# Mutating a minibinder against a Verticillium pectate lyase

The surface this binder covers on pectate lyase from Verticillium longisporum is made mostly of loops. Acidic side chains, basic side chains and glycine-rich stretches lie among them, with a few strand residues and a leucine-rich N-terminal helix completing the site. The binder is a helical protein of 85 residues.

Target sequence: MYSAKLLSLLAAVPATMACLGYEGGIPKATDTKSLDAPQYIKAGEVFDAEWVRYDRGQPCDGQSEGGEKDTVFVLEDGATLKNVIIGADQKEGVYCKGSCNLEFVWFENVCEDAISIKGDGLATIVGGGAYGAADKIIQHNGCGTVHVTNFYAEDYGKVYRSCGNCKGNCARTVHMEGVTAVNGGELMGINPNLGDKATYSNNCFPKTECQAYEGCDKANGDCEPSKAGKC

Starting binder: QKYDIDEFLNSDMMEDMSKEEKAVFQQIAQMVQKRFPGISNDEMGRIMKRLYRIFQQFDSPEEFLKFAEENEDNGFFDKLLELVR

Predicted starting complex, target first:
């Protein structure tokens, strides 16, 4: 028998009618393709997956951290990925190595991070959503800007995290508008002490919209961020 | 072949956790291993990832530990193991 807290979490529905965001529901896949290696989308290229499900054919393991070699898609500078379902049998979802555009990208489940932003430019994420991301939905390691519009998140740790301890750490900017998140932690985690800025409107979230951290730079030695209130 | 809790606690997933929060995860990991001595490292890792997400629902590490202790014998951990198998 589950505890009252667990049962209340299953029954707890915030005032969803107050949310202006994108509703959940993954589109029906037209086909499934299991990749043996990441699919690279060349600089400036648009890849429309036509609602095919892509994965890596290997279930999530519980042990080691993933990297670029473990992703489904790697987007080169200015590339666009759209209309795709990323299936559960992967370790990492999408890597953006520069500026990038994600349009209606859905994650059925993610072993670690759904979207990793490694570039310094603008990353835009419009529509889509993610379910069961074990770590972060959006990990922002580059030194630029992320804009998220009309996105659905369920059963997640964090929707967005600006790297709190990257080597050569830097200021980052995030904007979130129309995000609907249920059964998870913070929407945004940022390091204002390193110059990070967040703007947001019309989001629906379970507890915390913006969590501030005191971030650090591993170029100056081993360190970890610490929570510093809300932003 | 023992599960390396220190590797989990030092992972990128746990980078935002305080020492007090990490200590709670270590205690709960010990509870899981004690309850399931035959648990595989892969199963243990998957459980710890789920516990990370569940922790986000709590206001403090003390409340999370209390929850885990209160639910140690009522099938909660058994359900977690079932879900990761």

All structures and outcomes here come from computational predictions of the interface, not from measurements. Mutations are always in the binder, and each variant is compared with the parent sequence, meaning the best design up to that point.

## 1. M13W+K79W

Binder Met13 rests against target Ala134 and Asp135, while binder Lys79 grazes target Tyr2. With tryptophan at both positions, predicted binding is weaker. Trp13 keeps the Asp135 contact and makes a backbone hydrogen bond to target Lys136, but loses Ala134. Trp79 meets target Leu10. The rigid indole may fit less well than methionine, though either mutation could be responsible.

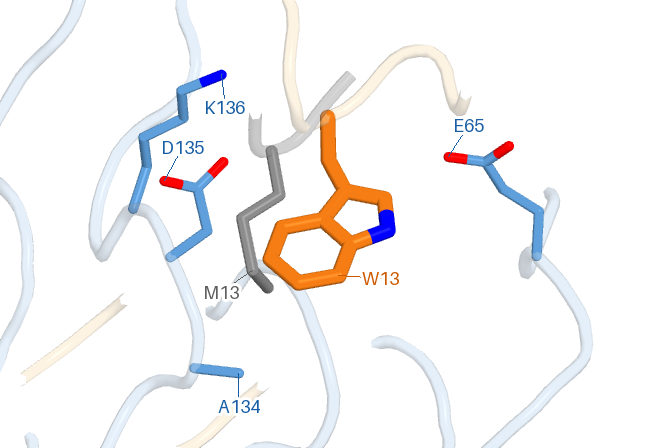
M13W near target Ala134, Asp135 and Lys136, with the old side chain gray, the new one orange and target residues blue. Each close-up shows one of several predicted models, with close polar atoms joined by dashes; the description keeps to bonds found in a majority of the models.

## 2. S11R+Q57S

Binder Ser11 brushes target Glu65. Binder Gln57 lies against target Leu9 and hydrogen bonds to the Gly184 backbone. The variant comes out behind in the prediction. Arg11 engages Glu65 but approaches the like charge of target Lys218, and Ser57 gives up both of glutamine's interactions. Repulsion, lost reach or both could explain the drop.

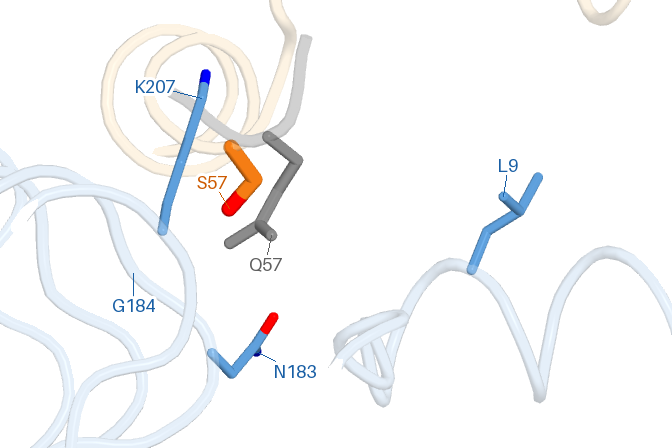
Q57S with target Leu9, Asn183, Gly184 and Lys207.

## 3. E21R

Glu21, in the binder's second helix, forms a salt bridge with target Lys227. Arginine here makes predicted binding much weaker, and the complex can no longer be modelled reliably. There are no new contacts to trust, but the reversal presumably removes an attraction and may add repulsion.

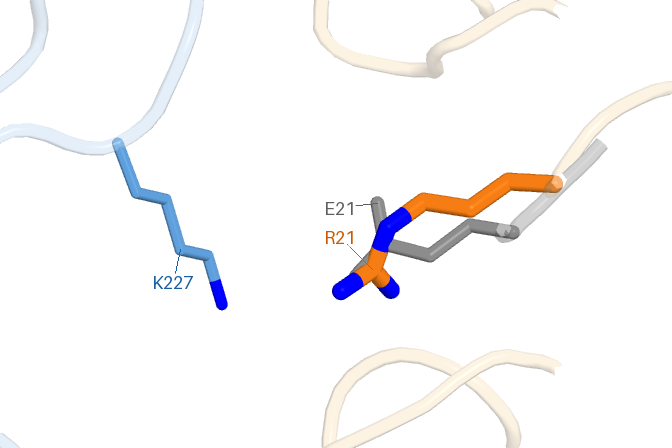
E21R and target Lys227.

## 4. R53F

Arg53, in the binder's third helix, hydrogen bonds to the backbone of target Gly132 and lies across Ala134 and Tyr156. Phenylalanine comes out far behind in the prediction. It touches target Ala134, Asp155 and Tyr156, but the hydrogen bond is gone, as is the salt bridge from binder Asp59 to target Lys207. A broad, stiff ring may seat poorly here.

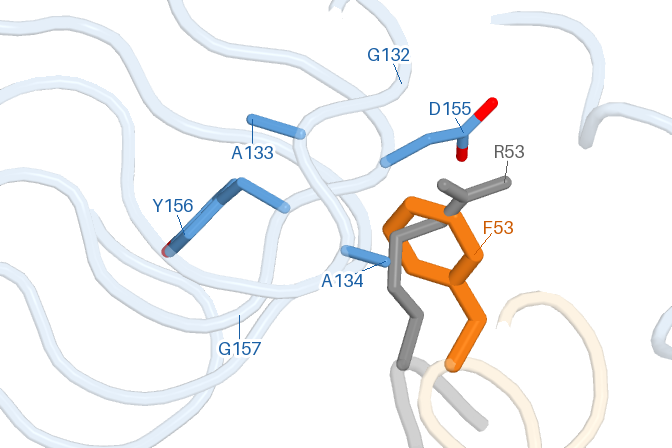
R53F among target Gly132, Ala134, Asp155 and Tyr156.

## 5. Q57N

This mutation shortens binder Gln57, which contacts target Leu9 and the Gly184 backbone, by one methylene. Predicted binding is essentially unchanged, so the parent sequence stays. Asn57 still touches Leu9 and hydrogen bonds to target Asn183 instead, apparently an even trade.

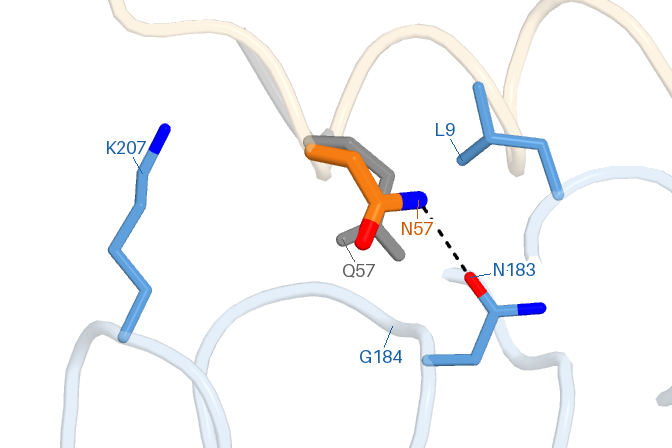
Q57N with target Leu9, Asn183 and Gly184.

## 6. D16F+F58D

Binder Asp16 forms salt bridges with target Lys158 and Arg161, beside Tyr213. Binder Phe58 leans on target Lys5 and makes a backbone hydrogen bond to Lys207. Together the mutations fall far behind in the prediction. The binder settles differently, with Phe16 against target Asn165 and Pro225 and Asp58 only skimming Lys207. Binder Tyr52 also loses its hydrogen bond to Lys158. Removing the acid from a basic patch is a plausible cause, but is not isolated.

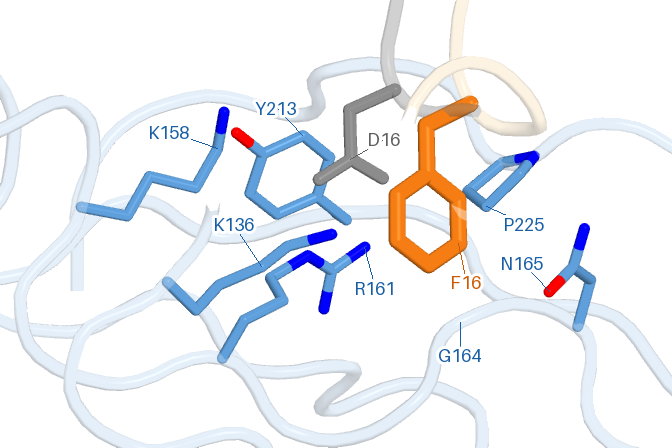
D16F near target Lys158, Arg161, Asn165 and Pro225.

## 7. Y52N+F67R

Binder Tyr52 hydrogen bonds to target Lys158, and binder Phe67 lightly contacts target Leu6. Predicted binding is much weaker for this pair, and no dependable binding arrangement emerges. Asparagine may be too short to reach Lys158, while arginine could disturb hydrophobic packing around the binder's fourth helix.

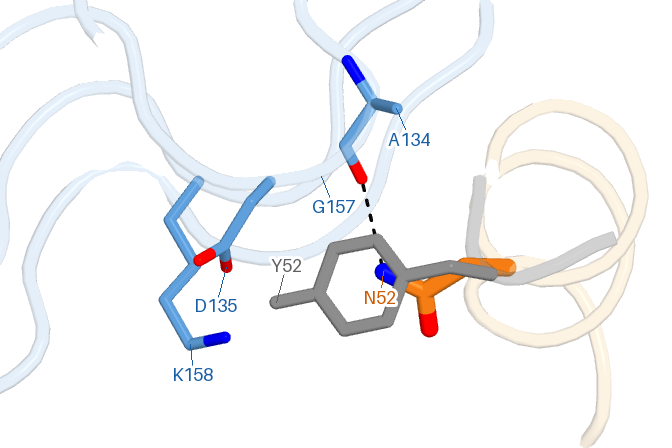
Y52N with target Ala134, Asp135, Gly157 and Lys158.

## 8. E21M

Methionine replaces binder Glu21, the partner of target Lys227, with an uncharged side chain of similar length. The prediction puts it far behind, with the binder's placement uncertain. Since neutral and positive replacements both fare badly, the negative charge itself probably matters.

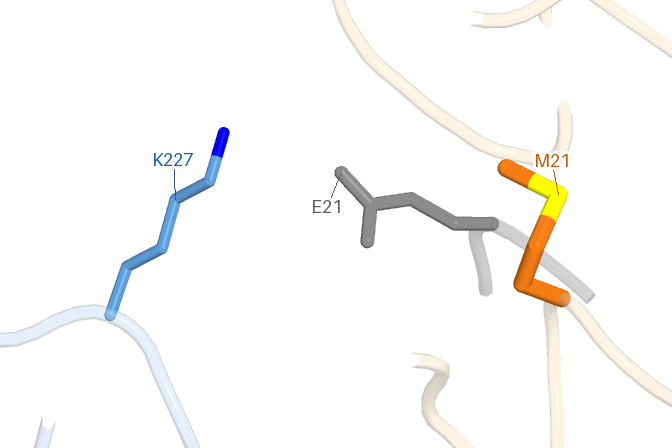
E21M and target Lys227.

## 9. D16S+N71H

Binder Asp16 pairs with target Lys158 and Arg161, whereas binder Asn71 has no consistent partner on the target. This variant has much weaker predicted binding and yields no trustworthy complex. Serine cannot form salt bridges, making D16S the likelier cause, although His71 could affect the binder's fold.

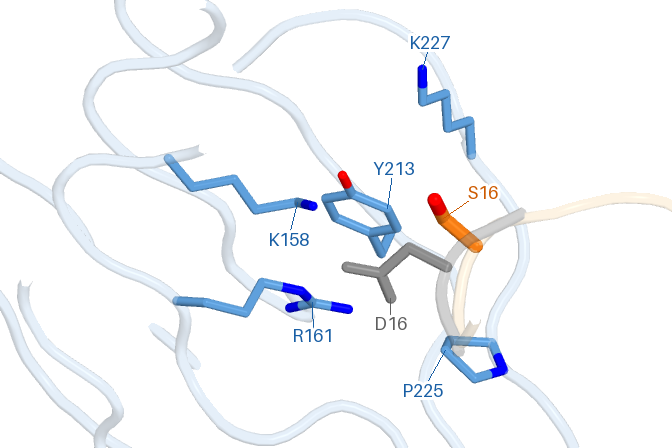
D16S near target Lys158, Arg161 and Tyr213.

## 10. F58M+D59Y

Binder Phe58 touches target Lys5 and bonds through its backbone to Lys207, which also forms a salt bridge with binder Asp59. The variant comes out level in the prediction and is not kept. Met58 preserves the backbone bond, and Tyr59 lies against Lys207. That packing, along with a new salt bridge from binder Glu63 to target Lys5, may offset the lost charge pair.

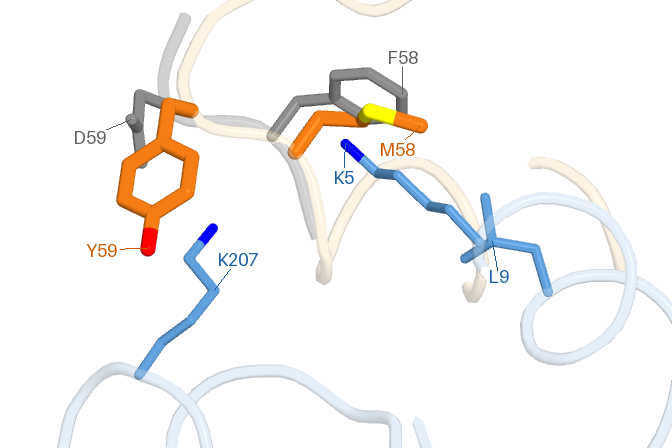
F58M+D59Y with target Lys5, Leu9 and Lys207.

## 11. D16E+R53I

Binder Asp16 engages target Lys158, Arg161 and Tyr213, and binder Arg53 contacts target Gly132, Ala134 and Tyr156. The pair comes out ahead in the prediction and becomes the parent sequence.

Glu16 retains the salt bridges and also reaches target Pro225. Ile53 sits against target Ala134, Asp155 and Tyr156, the same neighbors phenylalanine had. Its compact, branched shape may suit that space better, but this variant alone cannot divide the credit between the mutations.

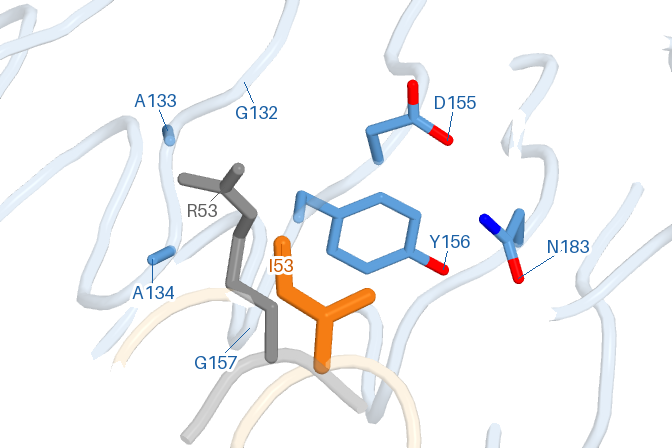
R53I among target Ala134, Asp155, Tyr156 and Asn183.

## 12. N74K+K79E

In the new parent sequence, binder Asn74 and Lys79 both rest on target Tyr2. Changing them makes little difference to predicted binding, and neither mutation is kept. Lys74 meets target Leu9, while Glu79 hydrogen bonds to target Ser3 and touches Lys5 and Leu6. Binder Gln57 and Phe67 lose their leucine contacts, so gains and losses may cancel.

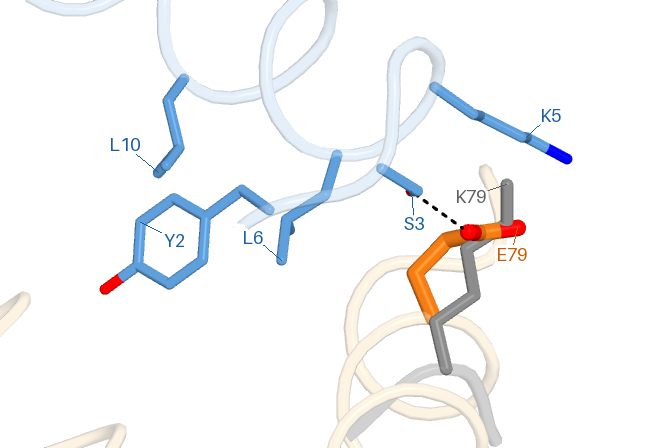
K79E near target Tyr2, Ser3, Lys5 and Leu6.

## 13. E15D

Binder Glu15 hydrogen bonds to target Asn165 and lies against Pro225. Shortening it to aspartate leaves the design far behind in the prediction. The hydrogen bond survives, but the Pro225 contact goes, and binder Tyr52 no longer rests on target Gly157. Reach seems important here, although these modest changes do not fully explain so large a drop.

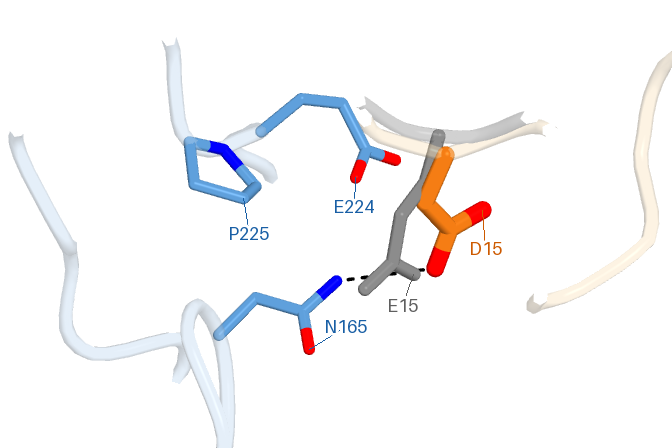
E15D with target Asn165, Glu224 and Pro225.

## 14. E16D

Binder Glu16, which pairs with target Lys158 and Arg161 and touches Tyr213 and Pro225, returns to aspartate. Predicted binding is stronger, and this becomes the parent sequence.

Asp16 gives up Pro225 but keeps the other contacts. Salt bridges return between binder Glu15 and target Lys136, and between binder Glu21 and target Lys227, suggesting that the shorter acid positions its neighbors better. Only R53I now differs from the start, so it earns the credit for the gain in variant 11.

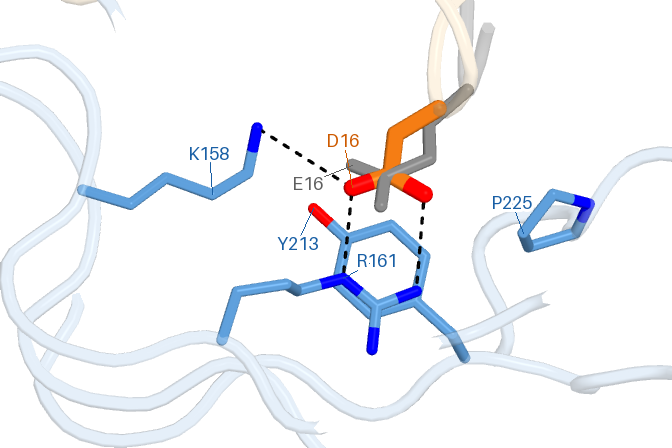
E16D with target Lys158, Arg161, Tyr213 and Pro225.

## 15. G45Q+Q57T

Binder Gly45 is in faint contact with target Gly62, while binder Gln57 engages target Leu9 and the Gly184 backbone. The prediction shows about a tie, so the parent sequence stands. Both new side chains only graze the target. A new salt bridge from binder Arg46 to target Asp61 may make up for the hydrogen bond lost at position 57.

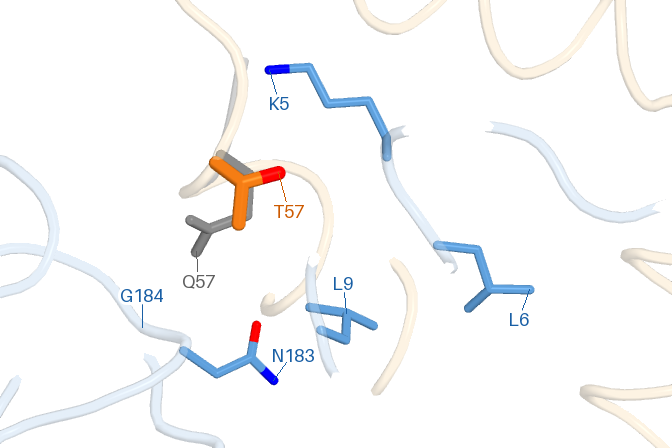
Q57T near target Leu9, Asn183 and Gly184.

## 16. E7Q+D16E

Binder Glu7 lies against and hydrogen bonds to target Gln63, and binder Asp16 pairs with target Lys158 and Arg161. This combination comes out behind in the prediction. Gln7 keeps the contact without the hydrogen bond. With Glu16, the salt bridges from binder Glu15 and Glu21 disappear again. That mirrors variant 14, so D16E could account for the loss, leaving the effect of E7Q uncertain.

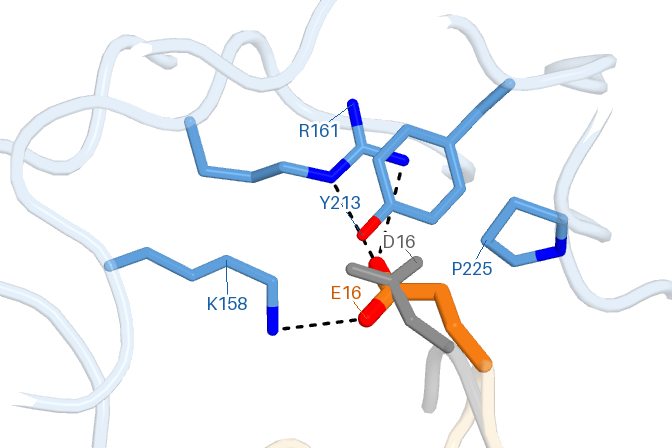
D16E with target Lys158, Arg161, Tyr213 and Pro225.

## 17. M13K+D59Q

Binder Met13 covers target Ala134 and Asp135, and binder Asp59 pairs with target Lys207. With both replaced, predicted binding is much weaker. Lys13 finds salt bridges with target Glu92 and Asp113, but the binder moves, Gln59 has no lasting partner, and binder Glu21 separates from target Lys227. The new charge pairs may come at the cost of the overall fit.

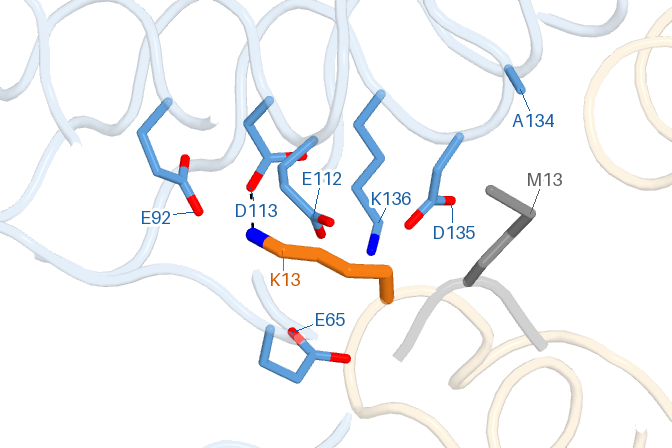
M13K near target Glu92, Asp113, Ala134 and Asp135.

## 18. E7S+D59V

Binder Glu7 hydrogen bonds to target Gln63, and binder Asp59 makes its salt bridge with target Lys207. The variant trails the parent sequence in the prediction. Neither Ser7 nor Val59 holds a contact with the target, and binder Gln57 leaves target Leu9. Small gains elsewhere apparently fail to replace the lost polar interactions.

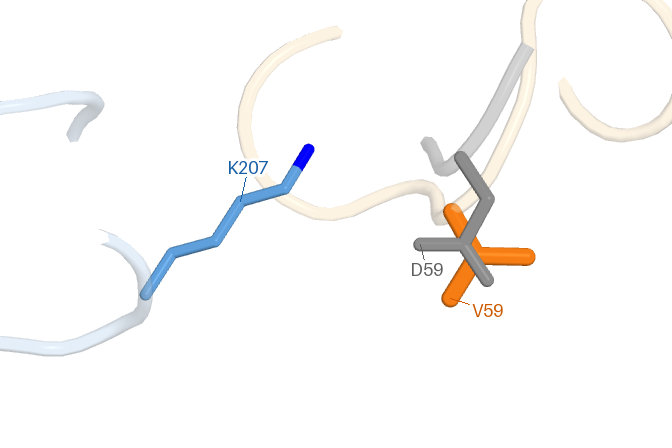
D59V and target Lys207.

## What the predictions favor on this target

The best design is variant 14, which carries R53I alone. It comes out far ahead of the start in the prediction, with a confidently modelled interface.

Final binder: QKYDIDEFLNSDMMEDMSKEEKAVFQQIAQMVQKRFPGISNDEMGRIMKRLYIIFQQFDSPEEFLKFAEENEDNGFFDKLLELVR

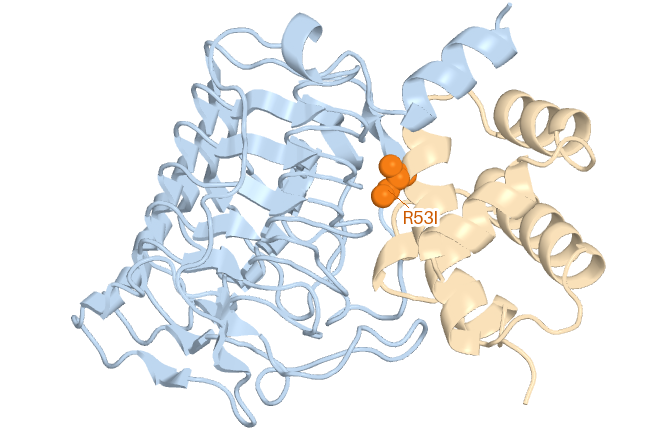
The final complex, with the target pale blue, the binder pale orange and the side chain that differs from the start shown as orange spheres.

The predictions favor acidic binder residues facing the target's basic side chains: Glu15 at Lys136, Asp16 at Lys158 and Arg161, and Glu21 at Lys227. Length matters as well as charge, with glutamate preferred at position 15 and aspartate at 16.

At binder position 53, they favor compact, hydrophobic isoleucine against target Ala134, Asp155, Tyr156 and Asn183. Binder Met13 near target Ala134 and Tyr52 at target Lys158 also look worth keeping, though the evidence comes only from paired mutations. The same caution applies to binder Glu7 at target Gln63.

There is more freedom at binder position 57, where asparagine does about as well as glutamine, and apparently at 74 and 79. Binder position 59 seems to need some contact with target Lys207, through either aspartate's charge or tyrosine's ring.

The changes to avoid are removing the acid at binder position 21 and probably 16, shortening Glu15, and placing phenylalanine at 53. New contacts, even salt bridges, are no reason to accept a mutation that dislodges the existing interface.